The binder covers a surface of an acyltransferase family protein from Pseudomonadota where strands, a helix and neighbouring loops present nonpolar side chains among charged ones. The binder is a 114-residue nanobody (VHH), and numbering runs sequentially along each chain. All structures and binding outcomes here are computed, not measured.

Target sequence: MSRTVFENRWLRPPLVALSRVVLRLTGWRVEGVLSPEARRCVVIAAPHTSNWDFPYTVMGALVLGMHIRWLGKASLFRFPFGGTMRWLGGLAVQRDRGNRLVASSVAALQAAPGPLQLVIAPEGTRSRATQWKAGFHHIARGAGLPIQLSYLDWGQRRIGLGPLLMPGDDVEADIARIRAFYQPFQGRHAGQFDAGA

Starting nanobody: QVQLVESGGGLVQAGGSLRLSCAASGSISSFPFIGWYRQAPGKQRELVAAILVRDRKTYADSVKGRFTLSRDNAKNTVYLQMNSLKPEDTAVYYCNVLDLHDYWGQGTQVTVSS

Here is the predicted structure of the unmutated complex.
């Protein structure tokens, strides 16, 4: 994988300092501590309903000491911004290759030379009123890695880490527990985010 | 290792109230997920209520408005106040902490008679 801002030892400290200043000036706080067990993990990023989620996600990851990669539609990686998006951790994906995406994500997590947090938004489209996609769980279980819950709360301007869990054999039980964590956040954009049972 | 001990279960008539307690062997203020599950006979264990990060609370739809979750950090204890109990609330109630691993109590029986 290409090098990102999260892996640059010289640029990261001043960018963390800048991120802390911007977050403070905009009224945002970063909460939680990245544990050693989350050195390699799948991160659930929810709720995500705004383009402004992206810059706050990057700043939060910098402050938390994370080395994130995130999956983006191919159009984000076209000239002239493709290099910047990849430098910020972006990975271009074809959305109609779901099973190949799981396998390639597992391989990337296992082959990474250092810390790696793969950020996945569970694609809770309104046409999927009852189900989160289980791709994040299959990736984490296939890689033998934990799932880190994270939140971006526009109502209270908080970016933070929730529970860390090892995926078990019962996918639906794990998804139900994860959706319960996000239940207090869905009120802001309930029509676009389904965390409830 | 965290040890969890539930108490407060019992038999109660429909419309009645019970208060469940879960005493933890360690500090509960640091756990990102602590709460209650229940399992009725022949059914899967389901989440009832939990305290999340920043003292946010979540409740199953079937208990919203009737059950109230609270905690006392000085006593390392979580409470579930169950009001307006219905026969369908009959189950074994388990205290749970999730922090990378699950920690479970032994369970306490709640029986609601009609």
């Amino acid at each position: 994988m290409s090098r990102t801002v999260f892996e640059n030892r010289w640029l990261r400290p001043p960018l963390v300092a800048l991120s802390r200043v911007v977050l403070r000036l905009t009224g945002w706080r970063v909460e939680g501590v990245l544990s050693p067990e989350a050195r390699r993990c799948v991160v659930i990023a929810a709720p995500h309903t705004s383009n402004w989620d992206f810059p706050y996600t990057v700043m939060g990851a910098l402050v938390l000491g994370m080395h994130i990669r995130w999956l983006g539609k191919a159009s984000l990686f076209r000239f002239p911004f493709g290099g910047t998006m990849r430098w910020l951790g972006g990975l271009a994906v074809q959305r109609d290759r779901g099973n190949r995406l799981v396998a390639s994500s597992v391989a990337a997590l296992q082959a990474a030379p250092g810390p790696l947090q793969l950020v996945i938004a569970p694609e809770g489209t309104r046409s999927r009123a009852t189900q989160w996609k289980a791709g994040f769980h299959h990736i984490a279980r296939g890689a033998g890695l934990p799932i880190q819950l994270s939140y971006l709360d526009w109502g209270q301007r908080r970016i933070g880490l929730g529970p860390l869990l090892m995926p078990g054999d019962d996918v639906e039980a794990d998804i139900a527990r994860i959706r319960a964590f996000y239940q207090p956040f869905q009120g802001r954009h309930a029509g676009q985010f389904d965390a409830g049972a | 290792q965290v040890q969890l001990v539930e108490s407060g279960g019992g038999l109660v008539q429909a419309g009645g109230s019970l208060r469940l307690s879960c005493a933890a062997s360690g500090s509960i203020s640091s756990f990102p997920f602590i709460g209650w599950y229940r399992q009725a006979p022949g059914k899967q264990r389901e989440l009832v209520a939990a305290i999340l990060v920043r003292d946010r609370k979540t409740y199953a739809d079937s208990v919203k408005g009737r059950f109230t979750l609270s905690r006392d950090n000085a006593k390392n204890t979580v409470y579930l106040q169950m009001n307006s109990l219905k026969p369908e609330d009959t189950a074994v109630y388990y205290c749970n902490v999730l922090d990378l691993h699950d920690y479970w109590g032994q369970g306490t029986q709640v029986t609601v008679s009609s």

In the starting model, the binder's CDR1 lies against target Gly162, Pro163 and Arg177. CDR2 covers target Tyr151, Phe181, Pro184 and Phe185, with salt bridges to target Glu31 and Asp153. CDR3 follows target residues Pro163 to Met166 and also reaches target Arg177. Each step mutates the template, the best nanobody so far, and is compared with it.

In step 1, predicted affinity after p.Phe33Tyr, p.Thr58Leu, p.Asp99Leu and p.Leu100Trp stands below that of the template. The nanobody adopts a different pose. In CDR3, Leu100 makes backbone hydrogen bonds with target Leu164 and Met166, whereas Trp100 rests on target Tyr151. Binder position 58 loses its hydrogen bond to target Gln183, position 33 leaves target Pro163, and position 99 remains marginal. The lost hydrogen bonds may contribute, but no single mutation can be blamed, and none is retained.

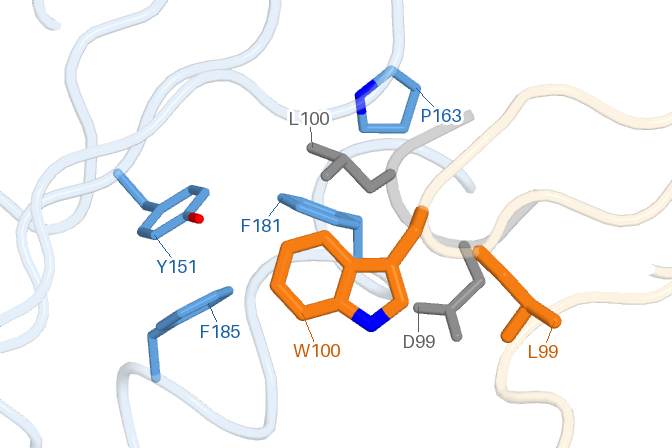
The sites of p.Leu100Trp and p.Asp99Leu, with the earlier binder laid onto the new pose, old side chains in gray, new ones in orange, and target Tyr151, Pro163, Phe181 and Phe185 in blue. Throughout, dashed lines are the polar contacts of just the one model drawn; only those that persist from model to model count as bonds in the text.

Step 2 swaps in p.Arg54His, p.Leu98Tyr and p.Leu100Val, and the nanobody ends up a far weaker predicted binder. It has no reliable placement, so its contacts are unknown. In the template, which is kept, CDR2 Arg54 forms a salt bridge with target Glu31, and CDR3 Leu98 sits among target Pro163, Leu165 and Arg177. A shorter, mostly neutral histidine would probably lose the bridge, and tyrosine may crowd the leucine's site.

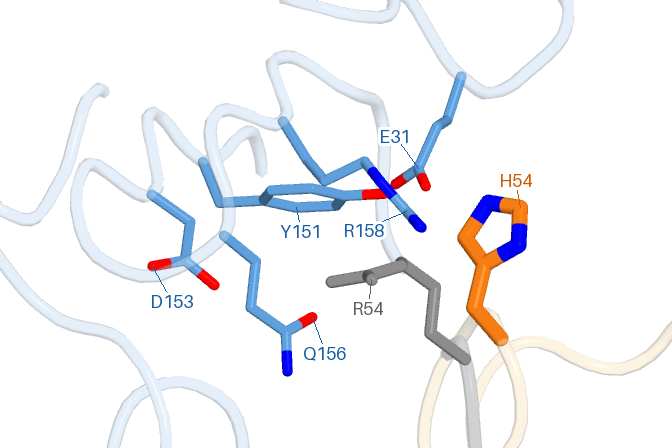
The site of p.Arg54His, with target Glu31, Tyr151, Asp153, Gln156 and Arg158.

With p.Pro32Leu in step 3, the binder is predicted to grip the target far worse. CDR1 Pro32 lies against target Gly162 and Pro163, while the leucine variant cannot be placed with confidence and is discarded. Proline's compact ring may suit this close approach to a strand, and may also stiffen the binder's loop.

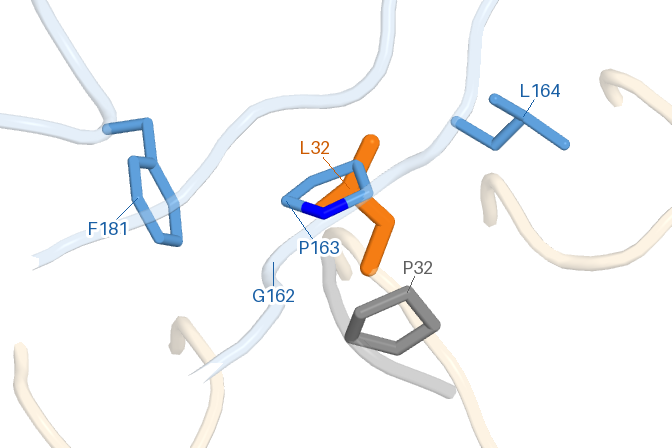
The p.Pro32Leu variant overlaid on the template's pose, with target Gly162, Pro163, Leu164 and Phe181.

In step 4, computed affinity after p.Phe33Trp, p.Arg56Ala, p.Leu98Pro and p.Asp102Thr falls far below that of the template, which stays in place. No dependable pose emerges. Threonine cannot reproduce the salt bridge from binder Asp102 to target Arg177, proline may distort CDR3, and tryptophan adds bulk near target Pro163. Alanine also removes the charge that paired with target Asp153. These possible costs cannot be separated.

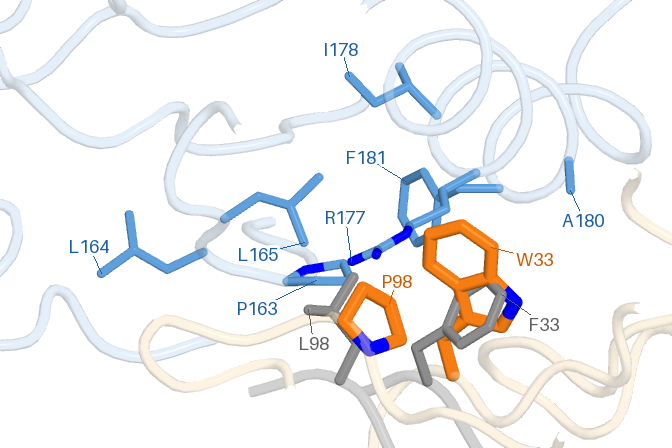
The sites of p.Leu98Pro and p.Phe33Trp, with target Pro163, Leu165, Arg177 and Phe181.

Step 5 swaps in p.Leu52Val, p.Arg56Leu and p.Leu98Ile, and the nanobody ends up a stronger predicted binder. In CDR2, Val52 keeps the contacts with target Phe181 and Pro184. Binder Leu56 still covers target Pro184 and Phe185, giving up arginine's salt bridge to target Asp153 and hydrogen bond to target Gln156. Binder Ile98 retains leucine's partners. Elsewhere, binder Phe33 moves from target Arg177 to Ala180 and Phe181, and binder Arg54 and Thr58 each lose a hydrogen bond. A gain despite these polar losses suggests that nonpolar fit matters here. All three mutations enter the template.

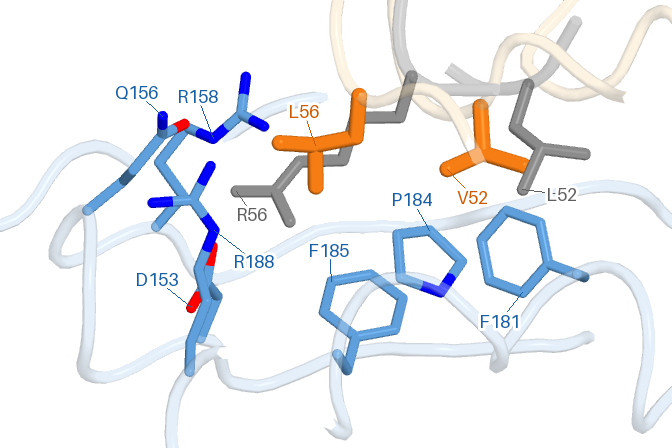
The sites of p.Arg56Leu and p.Leu52Val, with target Asp153, Gln156, Phe181, Pro184 and Phe185.

With p.Phe33Lys in step 6, the modelled binder grips the target worse. The CDR1 phenylalanine rests on target Ala180 and Phe181, which lysine only grazes. Lost packing and a positive charge near target Arg177 plausibly outweigh the restored hydrogen bond from binder Thr58 to target Gln183. The template keeps Phe33.

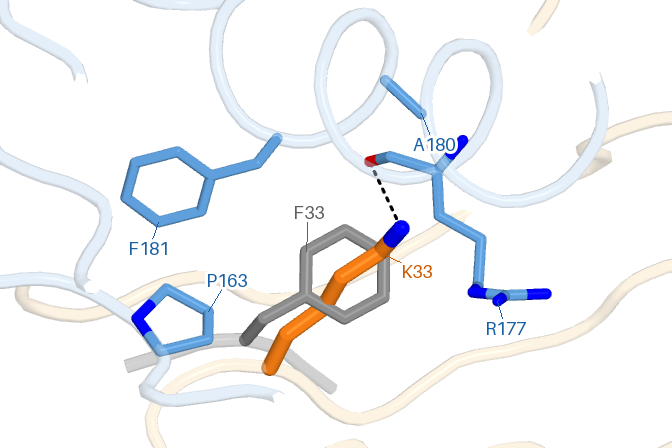
The site of p.Phe33Lys, with target Pro163, Arg177, Ala180 and Phe181.

In step 7, expected affinity after p.Val52Tyr, p.Leu56Asp and p.Ile98Leu stands far below that of the template. The pose is uncertain, and the set is dropped. Binder Val52 and Leu56 together cover target Phe181, Pro184 and Phe185, where tyrosine may be too large and aspartate would bring a charge against nonpolar rings.

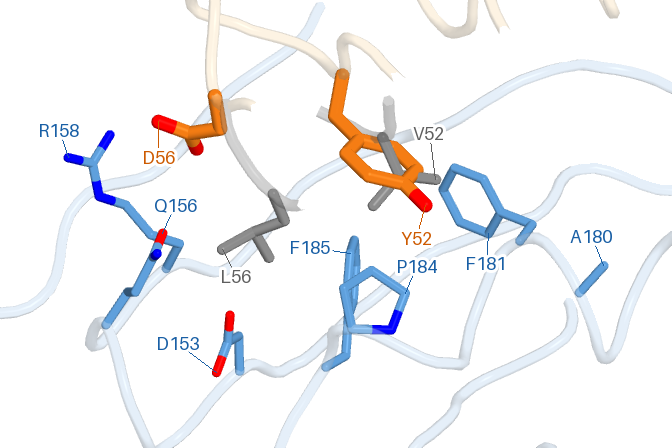
The sites of p.Val52Tyr and p.Leu56Asp, with target Asp153, Phe181, Pro184 and Phe185.

Step 8 swaps in p.Val53Tyr, leaving a much weaker predicted binder. CDR2 Val53 nestles against target Tyr151 and Phe181 and makes a backbone hydrogen bond to target Arg158. The variant has no trustworthy pose, possibly because another aromatic ring cannot fit there. Valine stays.

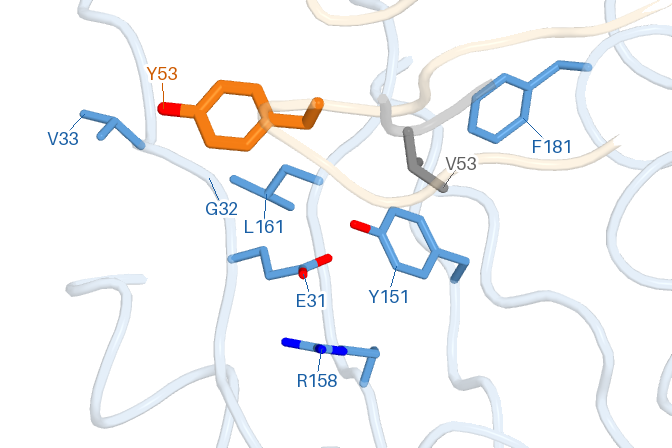
The site of p.Val53Tyr, with target Glu31, Tyr151, Arg158, Leu161 and Phe181.

With p.Pro32Gln, p.Val52Phe and p.Ile98Phe in step 9, the binder's computed grip is far worse. No convincing placement results, and the template is unchanged. The set removes the proline facing target Gly162 and puts large rings where aliphatic side chains meet target Phe181 and Leu165, so crowding is one possible cause.

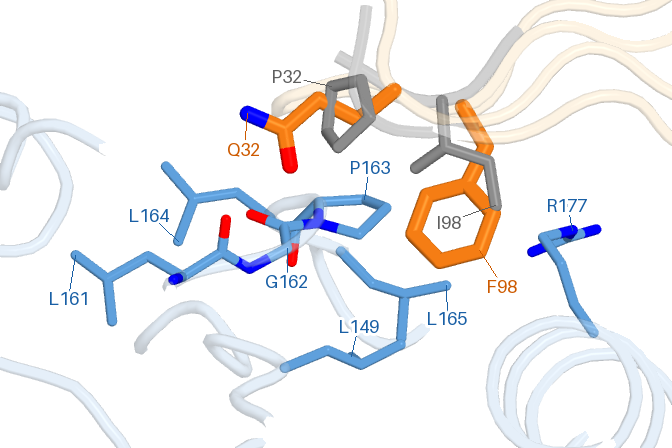
The sites of p.Ile98Phe and p.Pro32Gln, with target Gly162, Pro163, Leu165 and Arg177.

In step 10, predicted affinity after the reversion p.Val52Leu lies far below that of the template. Leucine touches the same target residues, Phe181 and Pro184, but binder Phe33 and Leu47 lose target Ala180, and binder Leu56 loses target Pro184. A new salt bridge from binder Arg54 to target Asp153 does not compensate. The extra carbon appears to hold neighbouring side chains off the surface, and valine is retained.

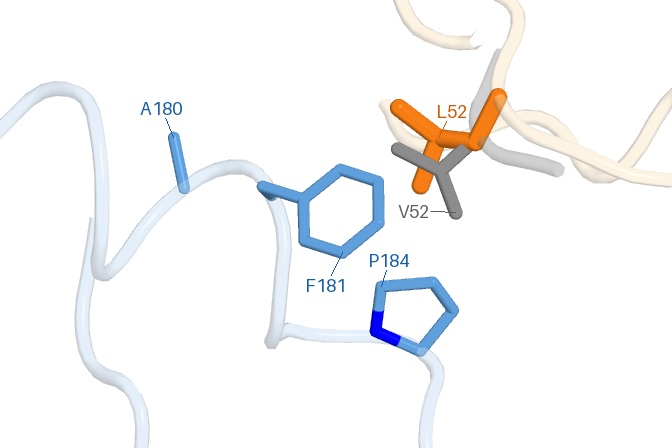
The site of p.Val52Leu, with target Ala180, Phe181 and Pro184.

Step 11 swaps p.Pro32Leu into the current template, and the nanobody ends up a far weaker binder by prediction. Leucine meets target Gly162 and Pro163 just as proline does, so the contacts do not explain the loss. Loop rigidity remains a possible reason, and proline stays.

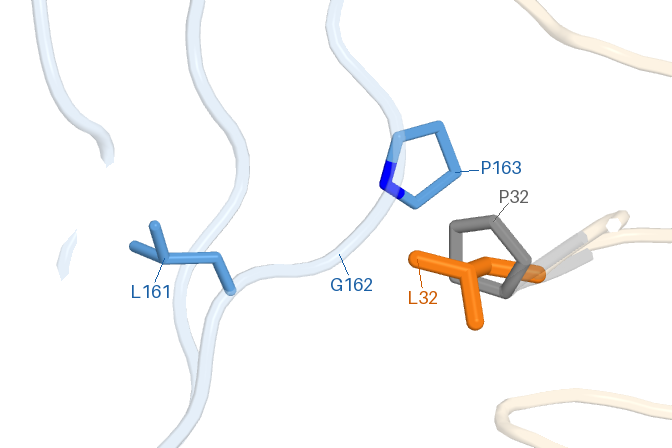
The site of p.Pro32Leu, with target Leu161, Gly162 and Pro163.

With p.Ile98Leu in step 12, the binder is expected to grip the target better. Leucine keeps target Pro163 but leaves target Leu165 and Arg177, and the CDR3 contacts rearrange. Binder Asn96 gains a hydrogen bond to target Arg177, and binder Asp99 takes over backbone pairing with target Leu164. Binder Leu100 gives up that pairing and its hold on target Met166, and meets target Ser35. The benefit may come from this rearrangement more than from leucine's own packing. The mutation joins the template.

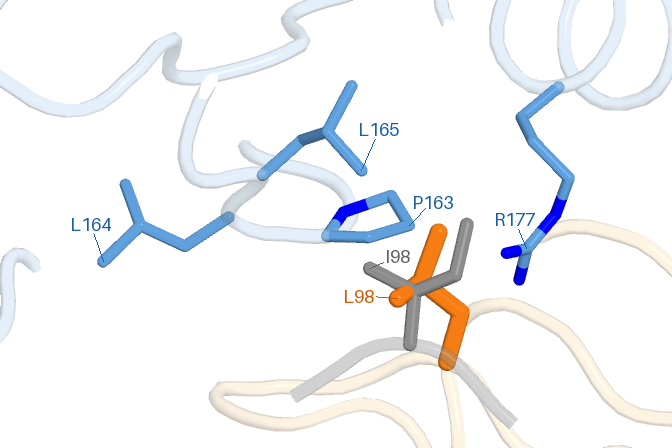
The site of p.Ile98Leu, with target Pro163, Leu164, Leu165 and Arg177.

In step 13, computed affinity after p.Asp55Thr, p.Tyr59Gly, p.Leu98Ile and p.Leu100Val stands above that of the template. In CDR2, Asp55 has no stable partner, whereas Thr55 hydrogen-bonds to target Gln156 and Arg158. Binder Gly59 loses tyrosine's backbone hydrogen bond to target Gln183. In CDR3, Ile98 regains target Leu165, and Val100 trades target Ser35 and Leu164 for Glu37. Binder Val53 and Trp104 add packing against target Arg158 and Arg177, respectively, while binder Phe33 leaves target Ala180. Threonine's new bonds could help, but no mutation is tested alone, and all four are carried forward.

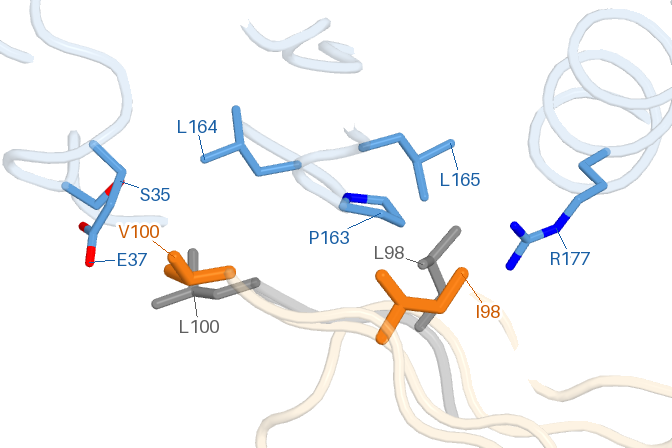
The sites of p.Leu98Ile and p.Leu100Val, with target Ser35, Glu37, Pro163, Leu164 and Leu165.

Step 14 swaps in p.Val52Ala, p.Thr55Ile and p.Asp102His, giving a far weaker predicted binder. Its position on the target is unresolved, and the set is discarded. Alanine may underfill valine's site on target Phe181, Pro184 and Phe185. Isoleucine lacks threonine's hydroxyl, and histidine lacks the negative charge that pairs with target Arg177.

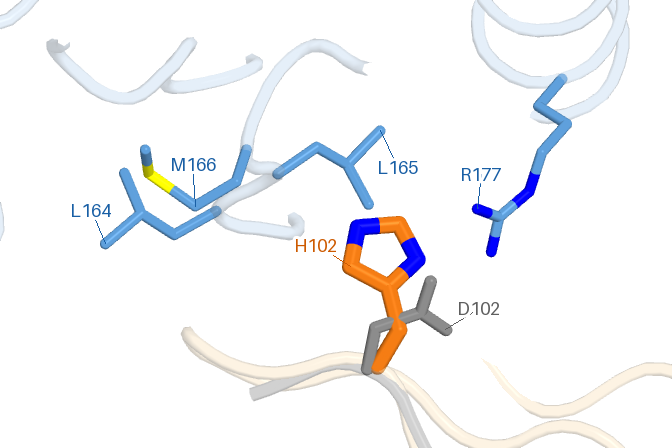
The site of p.Asp102His, overlaid on the template's pose, with target Leu164, Leu165, Met166 and Arg177.

With p.Leu56Tyr, p.Thr58Val, p.Asn96Gly and p.Ile98Leu in step 15, the modelled grip is far worse. Binder Tyr56 keeps leucine's partners and adds hydrogen bonds to target Asp153 and Arg158, while binder Leu98 reaches target Arg177. However, binder positions 58 and 96 lose their hydrogen bonds to target Gln183 and Arg177. The salt bridge from binder Arg54 to target Glu31 also disappears, as does the bond from binder Thr55 to target Gln156. These losses seem to outweigh the gains, and the template stands.

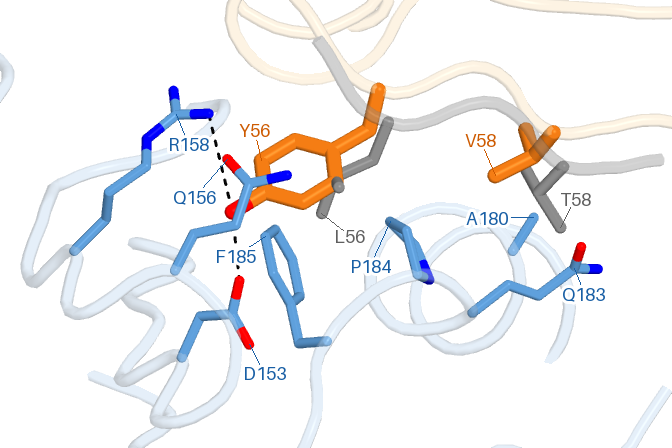
The sites of p.Leu56Tyr and p.Thr58Val, with target Asp153, Arg158, Gln183, Pro184 and Phe185.

In step 16, predicted affinity after p.Pro32Leu, p.Leu56Met and p.His101Asn falls far below that of the template. No reliable pose is found, and none of the three is kept. Binder Leu56 covers target Pro184 and Phe185 in the template, while binder His101 only brushes target Glu37. The proline replacement could account for the loss, having twice been costly alone.

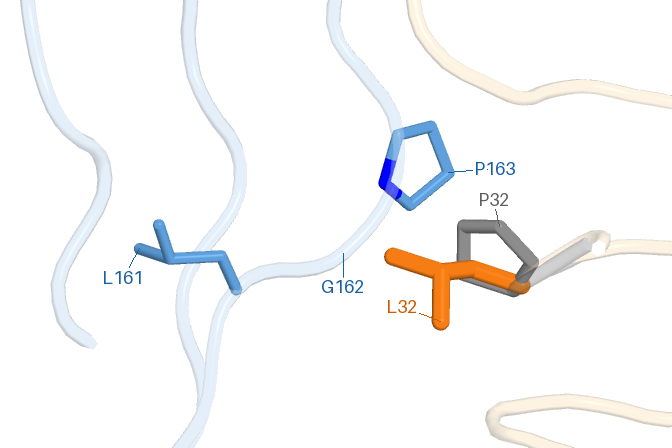
The site of p.Pro32Leu, overlaid on the template's pose, with target Leu161, Gly162 and Pro163.

The best design overall is the template from step 13. It differs from the start by p.Leu52Val, p.Asp55Thr, p.Arg56Leu, p.Tyr59Gly, p.Leu98Ile and p.Leu100Val, and is predicted to bind far more strongly, through a confidently modelled interface.

Final nanobody: QVQLVESGGGLVQAGGSLRLSCAASGSISSFPFIGWYRQAPGKQRELVAAIVVRTLKTGADSVKGRFTLSRDNAKNTVYLQMNSLKPEDTAVYYCNVIDVHDYWGQGTQVTVSS

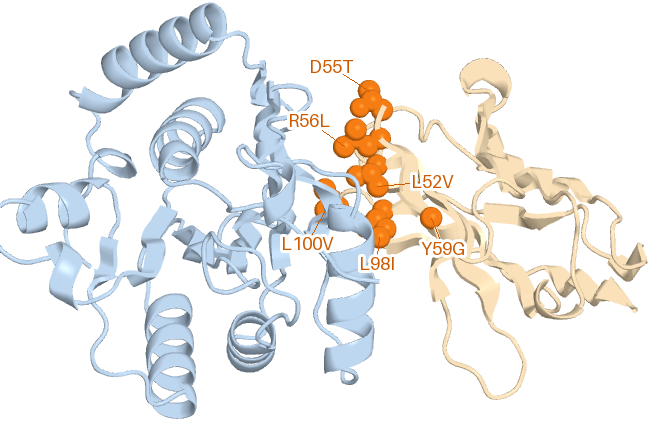
The whole final complex, with the target in pale blue, the binder in pale orange, and side chains that differ from the start as orange spheres.

Against this target, the predictions favor closely sized nonpolar side chains supported by polar contacts. Single mutations support binder Pro32 against target Gly162 and Pro163, phenylalanine over lysine at binder position 33, and binder Val52 and Val53 on the patch around target Phe181. Binder Leu56 extends that cover to target Pro184 and Phe185. Binder position 98 suits a branched aliphatic residue on target Pro163: the final design has isoleucine, although leucine wins the only isolated comparison.

The polar preferences are less certain, resting on modelled contacts and grouped mutations. They pair binder Arg54 with target Glu31, binder Thr55 with target Gln156 and Arg158, binder Thr58 with target Gln183, and binder Asn96 and Asp102 with target Arg177, while the CDR3 backbone bonds to target Leu164. In the binder, the predictions disfavor leucine at positions 32 and 52, tyrosine at 53, and combinations that put aromatic rings at 52 or 98 or remove the polar partners of target Arg177.